The target is a LysM domain-containing protein from a Xanthomonadales bacterium.

Target sequence: MGIFDQIKNAFGGKTESEPEPEPNRVADDVQEPVGADSSANAGSETYTVQSGDTLWKISEQVYGDGSSYMKIFEANTGLLENPDQIFPGQELIIPRL

Starting binder: SPKSRKEIRRDIRIALYYLLSIVAAGESLRLALKYMNIIAEYIKDNGEEVLEIIEEIYERNKDHDEEHAELILDAKEWIEKEIEEVRAAN

Predicted structure:
Amino acid sequence: MGIFDQIKNAFGGKTESEPEPEPNRVADDVQEPVGADSSANAGSETYTVQSGDTLWKISEQVYGDGSSYMKIFEANTGLLENPDQIFPGQELIIPRL
Amino acid sequence: SPKSRKEIRRDIRIALYYLLSIVAAGESLRLALKYMNIIAEYIKDNGEEVLEIIEEIYERNKDHDEEHAELILDAKEWIEKEIEEVRAAN
């Protein structure tokens, strides 16, 4: 059973219109503001994209955790159309987490 | 007015990357399910596009990290099941 099946089963395998919405407390079910605030990026460094990079690889290098790659995407939405559209030589803002 | 195919593909790709990030990080199960429902909505009218895009994400990332590649394959299998459910409902 894959992880996505397990997630679905954790909520009773229901699709929509659930009659018992007793969820875990969720701090926010919407992504934090994109286009990162300049003050939130205070002390942030830049990373120059290398040949063969993905945002996952960059996240591993700069945070030690590849799963944080969407934080990099969110900080660079003015430059990046989607998380796949990075090219060698681009300078990406690396937000502090 | 309806979004262009390019805009739909962009939105699907971003949503899939959010889902993969949330699950890989071990974040809230509720948040993961939220994005799974967003993807399931896309599948209702764009199942082939969603499947094509998750395959593109796999091809781009398969050689970098085996755990990440396995997660993407798990997501693809889930998407295939959702597509079958939509087809069975029609």

All structures and binding effects here come from computation rather than measurement.

## Round 1: Leu29Glu and Asp65Ser

How do Leu29Glu, in the binder's helix 2, and Asp65Ser, in the following loop, affect recognition of the target?

Result: Predicted recognition improves, and the pair becomes the baseline. Leu29 packs on target Phe11, while Glu29 reaches Ile7 as well. Asp65 lies against target Trp56, close to the similarly charged Glu60, whereas Ser65 makes no steady contact. Relieving that repulsion may help, but neither edit is tested alone.

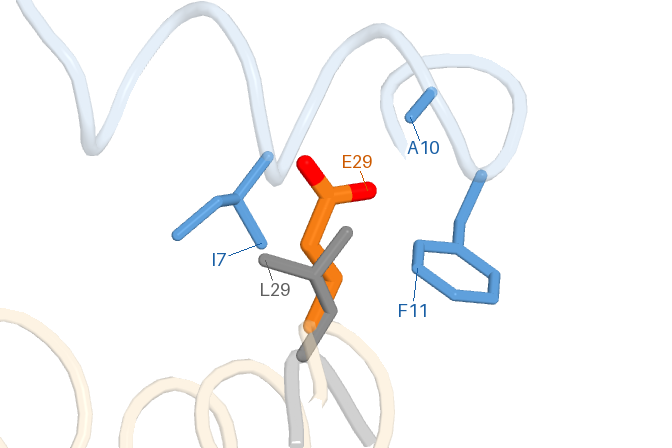
Leu29Glu near target Ile7, Ala10 and Phe11, with the old side chain gray, the new one orange and target residues blue. Each close-up shows one of several predicted models, with close polar atoms joined by dashes; the text follows the consensus of the predictions, so the two can differ.

## Round 2: His64Asp

Is binding enhanced by His64Asp, at the end of helix 2?

Result: Yes, predicted binding is enhanced, and Asp64 joins the baseline. Both side chains hydrogen-bond to target Thr54, but packing shifts from target Lys57 to Trp56. The smaller residue may fit better, and its negative charge could suit the nearby lysine.

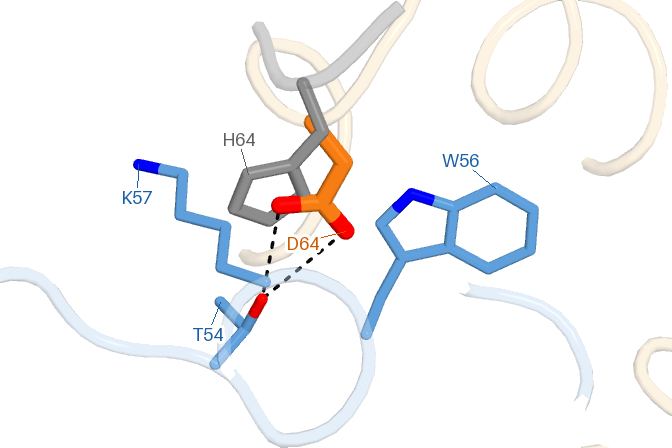
His64Asp beside target Thr54, Trp56 and Lys57.

## Round 3: Asp64Glu

Estimate whether Asp64Glu, at the same position, improves, impairs or maintains binding.

Result: It likely impairs binding severely, so Asp64 stays. Glutamate still packs on target Thr54 and Trp56 but loses the hydrogen bond to Thr54. Since the charge is unchanged, the extra length is the probable problem.

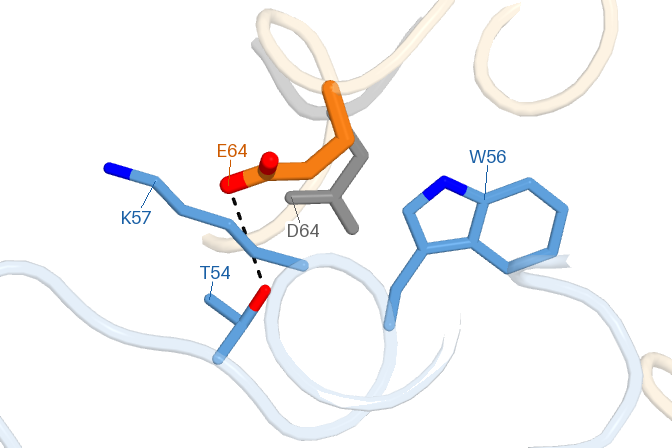
Asp64Glu beside target Thr54, Trp56 and Lys57.

## Round 4: Asp63Asn

Any binding penalty from Asp63Asn, one residue earlier in helix 2?

Result: None is predicted, and no bonus either, so the baseline stands. Either side chain only grazes target Lys57, which may be why removing the charge matters so little.

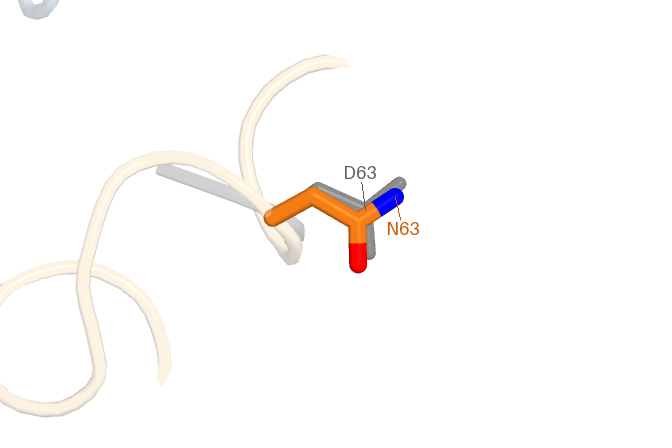
Asp63Asn, with no target residue close enough to be drawn.

## Round 5: His68Ser

What does His68Ser, early in helix 3, do to recognition?

Result: Predicted recognition suffers badly, and His68 remains. Serine still touches target Trp56, but a small polar group offers tryptophan much less surface than a flat ring does. Binder Ala24 also loses contact with Trp56, suggesting that this patch loosens.

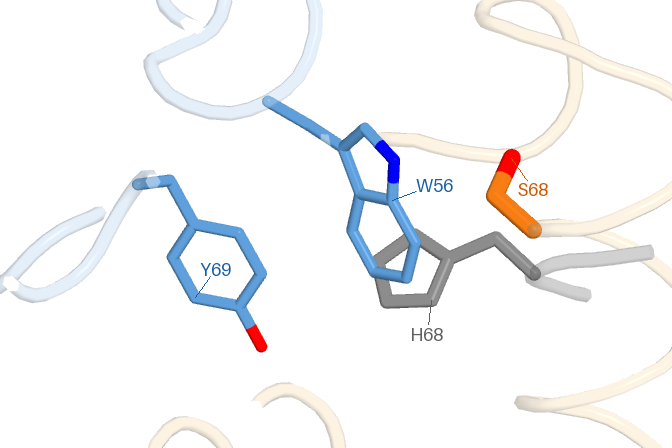
His68Ser near target Trp56 and Tyr69.

## Round 6: Ala25Leu and Glu82Lys

Does the variant with Ala25Leu in helix 1 and Glu82Lys in helix 3 bind more strongly?

Result: No, predicted binding is diminished, and both edits are dropped. Leu25 packs on target Ser67, which alanine hardly reaches. Lys82, however, replaces a salt bridge to target Lys8 with a pairing of positive charges. That repulsion is a plausible cause, though the leucine could contribute.

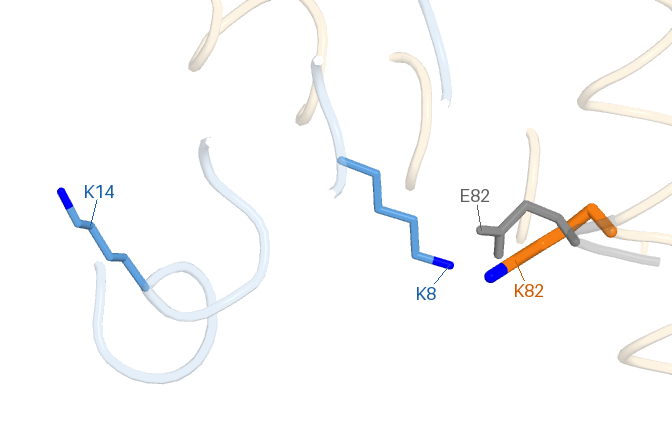
Glu82Lys near target Lys8 and Lys14.

## Round 7: Asp64Leu

Is Asp64Leu, in helix 2, likely to improve, impair or maintain binding?

Result: It likely impairs binding sharply, and the baseline is kept. Leucine packs on target Trp56 and Lys57 but cannot hydrogen-bond to Thr54. Fresh contacts elsewhere, including a hydrogen bond from binder His68 to Trp56, do not compensate. As with glutamate, the side chain may be too large for this spot.

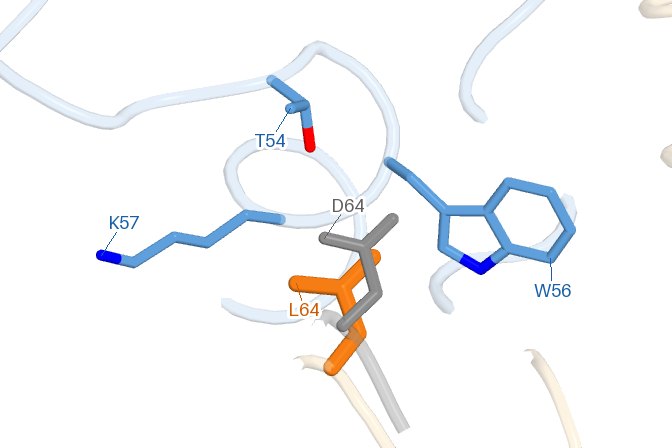
Asp64Leu beside target Thr54, Trp56 and Lys57.

## Round 8: Tyr17Gln

Does Tyr17Gln, in the middle of helix 1, carry a binding penalty?

Result: Yes, a large predicted penalty, so Tyr17 stays. Tyrosine packs on target Tyr69, Met70, Pro83 and Asp84 and hydrogen-bonds to Asp84. Glutamine keeps the backbone hydrogen bond to Tyr69 and adds another bond to it, but loses Asp84 entirely. Binder Ser21 also loses its backbone bond to Tyr69. The ring and its hydroxyl seem well suited to spanning this site.

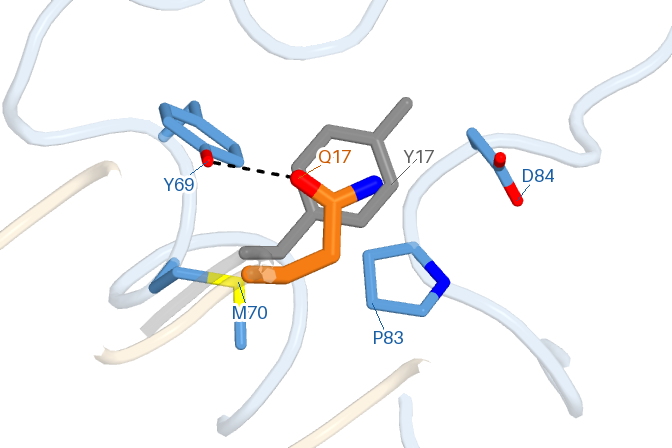
Tyr17Gln among target Tyr69, Met70, Pro83 and Asp84.

## Round 9: Tyr18Ile and Asp64His

How well does the binder recognise the target with Tyr18Ile in helix 1 and Asp64His in helix 2?

Result: Predicted recognition suffers greatly, and neither edit is kept. In the baseline, Tyr18 packs on target Val30, Met70 and Glu74 and hydrogen-bonds to Glu74, a bond isoleucine cannot make. His64 undoes the gain of round 2. The variant cannot be placed reliably on the target, so its contacts are unknown, and either edit may contribute.

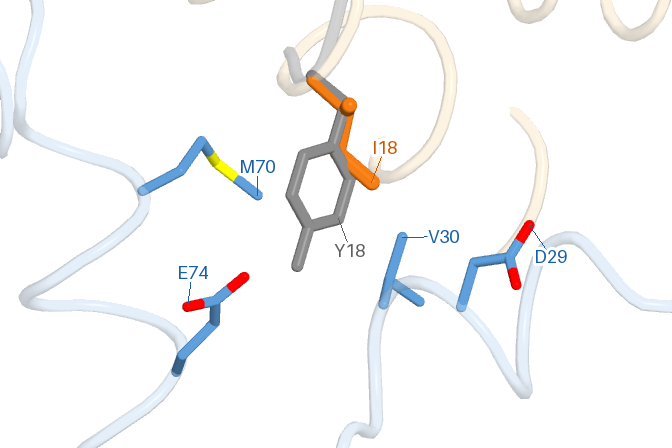
Tyr18Ile laid onto the earlier design's pose, near target Asp29, Val30, Met70 and Glu74.

## Round 10: His68Phe

Is binding enhanced by His68Phe, in helix 3?

Result: Yes, the prediction shows enhanced binding, and Phe68 enters the baseline. Histidine packs only on target Trp56, while phenylalanine reaches Tyr69 too, and binder Ser65 now touches Trp56. Taken with the serine result, this suggests that these target aromatics favor a large, nonpolar ring.

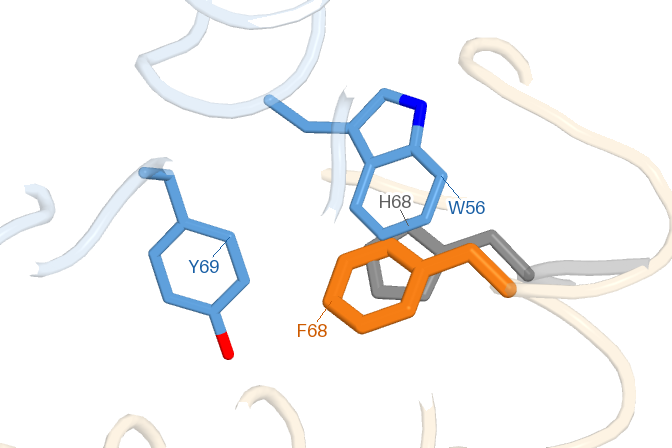
His68Phe near target Trp56 and Tyr69.

## Round 11: Ala40Glu

Estimate whether Ala40Glu, in helix 2, improves, impairs or maintains binding.

Result: It likely maintains binding and is not adopted. Alanine just brushes target Thr15, whereas glutamate forms a salt bridge with target Lys8. Binder Glu85 loses its own bridge to that lysine, so the edit may simply exchange one partner for another.

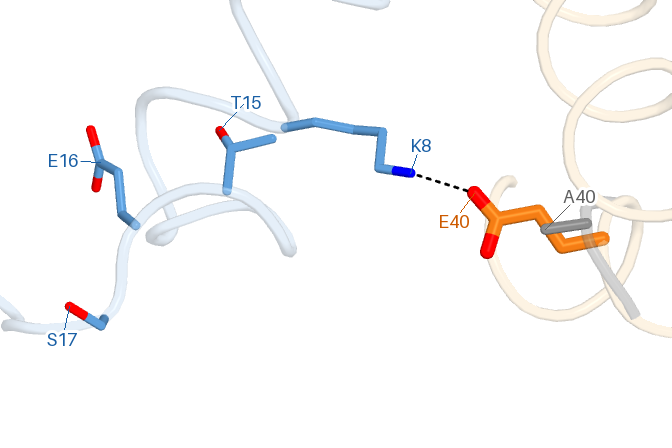
Ala40Glu near target Lys8, Thr15, Glu16 and Ser17.

## Round 12: Ser21Lys and Glu82Leu

Any binding penalty from Ser21Lys in helix 1 together with Glu82Leu in helix 3?

Result: Yes, a heavy one is predicted, and the baseline holds. Ser21 sits against target Tyr69 and hydrogen-bonds to the backbone of Ser67, where a long lysine may not fit. Leucine cannot reproduce Glu82's salt bridge to target Lys8 or its hydrogen bond to Thr15. No dependable binding pose emerges, so both explanations are tentative.

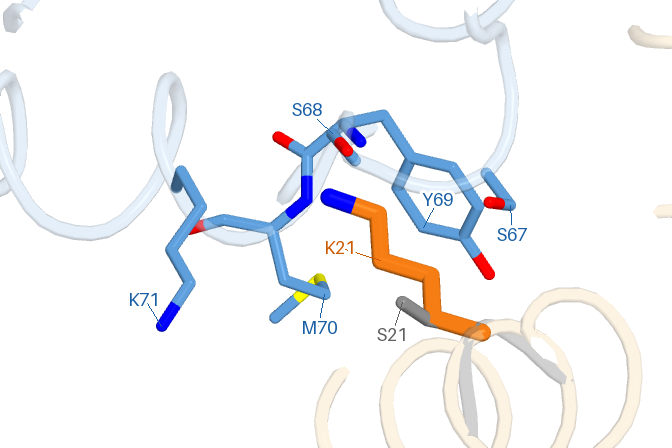
Ser21Lys laid onto the earlier design's pose, near target Ser67, Ser68, Tyr69, Met70 and Lys71.

## Round 13: Lys44Gln and Lys81Arg

What effect do Lys44Gln in helix 2 and Lys81Arg in helix 3 have on recognition?

Result: Predicted recognition looks essentially the same, so the baseline is unchanged. Gln44 gives up lysine's packing and hydrogen bond with target Ser17, a loop contact that appears dispensable. Arg81 preserves both the positive charge and the salt bridge to target Asp5.

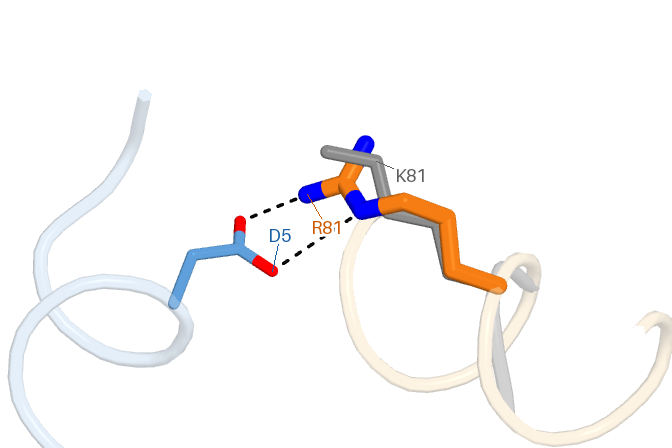
Lys81Arg near target Asp5, with the old binder laid onto the new pose.

## Round 14: Asp64Thr and Leu71Ile

Do Asp64Thr in helix 2 and Leu71Ile in helix 3 enhance binding?

Result: No, computed binding is diminished, and both are set aside. Thr64 retains the hydrogen bond to target Thr54, though it packs less against that residue, and Ile71 still packs on target Phe4. The contacts do not clearly explain the loss. Both new side chains branch next to the backbone, which helices tend to disfavor.

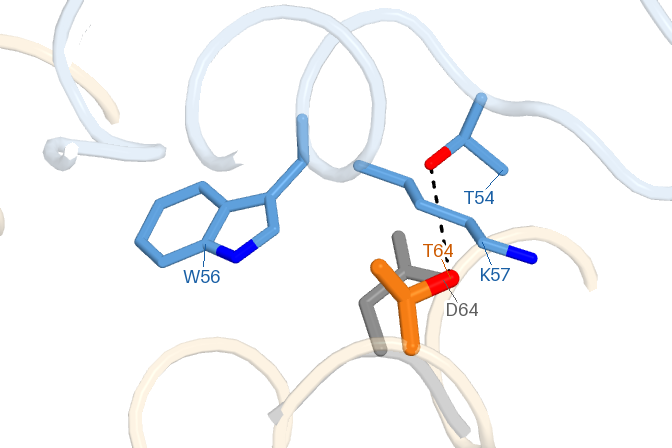
Asp64Thr beside target Thr54, Trp56 and Lys57.

## Round 15: Ser21Gly and Lys44Glu

Would Ser21Gly in helix 1 with Lys44Glu in helix 2 improve, impair or maintain binding?

Result: The pair likely maintains binding and is not carried forward. Gly21 loses serine's hydrogen bond to target Ser67 and its packing on Tyr69, but keeps the backbone bond to Tyr69. Small size may therefore matter more here than the hydroxyl. Position 44 again loses contact with target Ser17 at no evident cost.

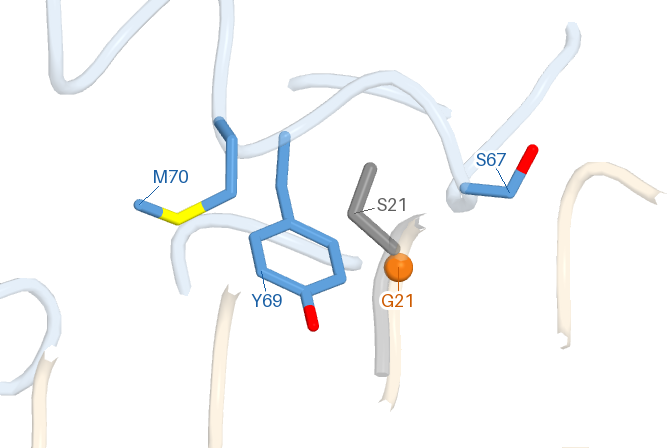
Ser21Gly near target Ser67, Tyr69 and Met70.

## Round 16: Asp64Ala

Is there a binding penalty from Asp64Ala, in helix 2?

Result: The prediction shows neither penalty nor bonus, and Asp64 stays. Alanine packs on target Trp56 and Lys57 with no charge and no hydrogen bond to Thr54, so neither feature seems essential. The poorer showing of histidine, glutamate and leucine more likely reflects their size.

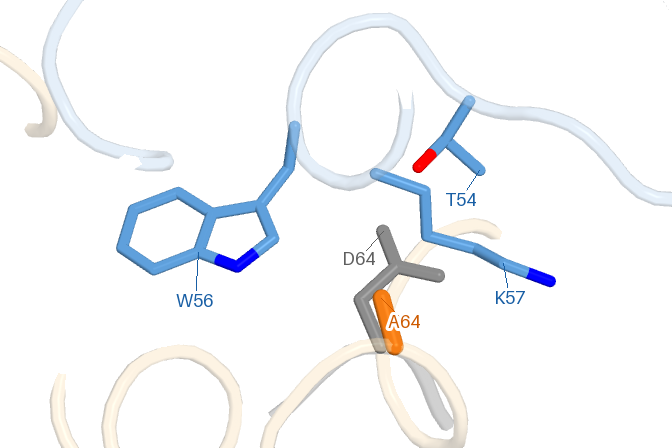
Asp64Ala beside target Thr54, Trp56 and Lys57.

## What the target favors

The best design is the baseline from round 10, carrying Leu29Glu, His64Asp, Asp65Ser and His68Phe. It is predicted to bind far better than the starting design, with a confidently modelled interface.

Final binder: SPKSRKEIRRDIRIALYYLLSIVAAGESERLALKYMNIIAEYIKDNGEEVLEIIEEIYERNKDDSEEFAELILDAKEWIEKEIEEVRAAN

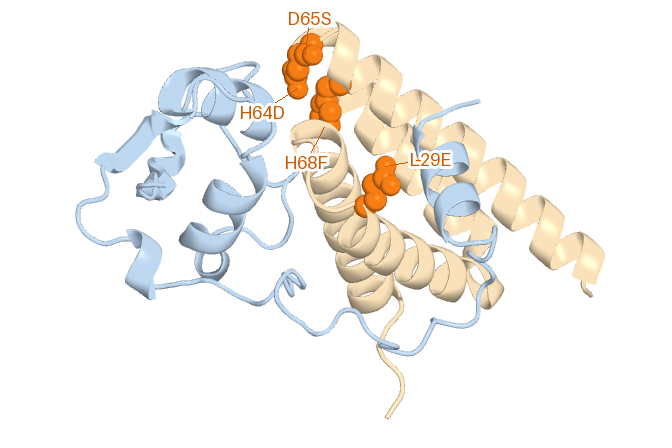
The whole final complex, with the target pale blue, the binder pale orange and the side chains that differ from the start as orange spheres.

The predictions favor aromatic binder residues at the heart of the interface: Tyr17 reaching from target Tyr69 to Asp84, Phe68 against target Trp56 and Tyr69, and probably Tyr18 against target Met70 and Glu74. Nearby, they favor compact side chains, with aspartate or alanine at binder position 64 and serine or glycine at 21.

In the model, binder Leu19, Val23, Leu33, Met36, Leu71 and Trp78 form a nonpolar surface for the target's Phe4, Ile7 and Phe11, though this patch is little tested. Complementary charges complete the interface, with binder Arg13 and Arg60 at target Asp84, Lys81 at Asp5, and Glu82 and Glu85 at Lys8. Binder positions 40, 44 and 63 look tolerant of the changes tried.

The predictions argue against losing the rings at binder positions 17 and 68, or adding bulk at 64. Less certainly, because those edits come in pairs, they also discourage a long side chain at 21, giving up the acid at 82, and placing a negative charge beside target Glu60.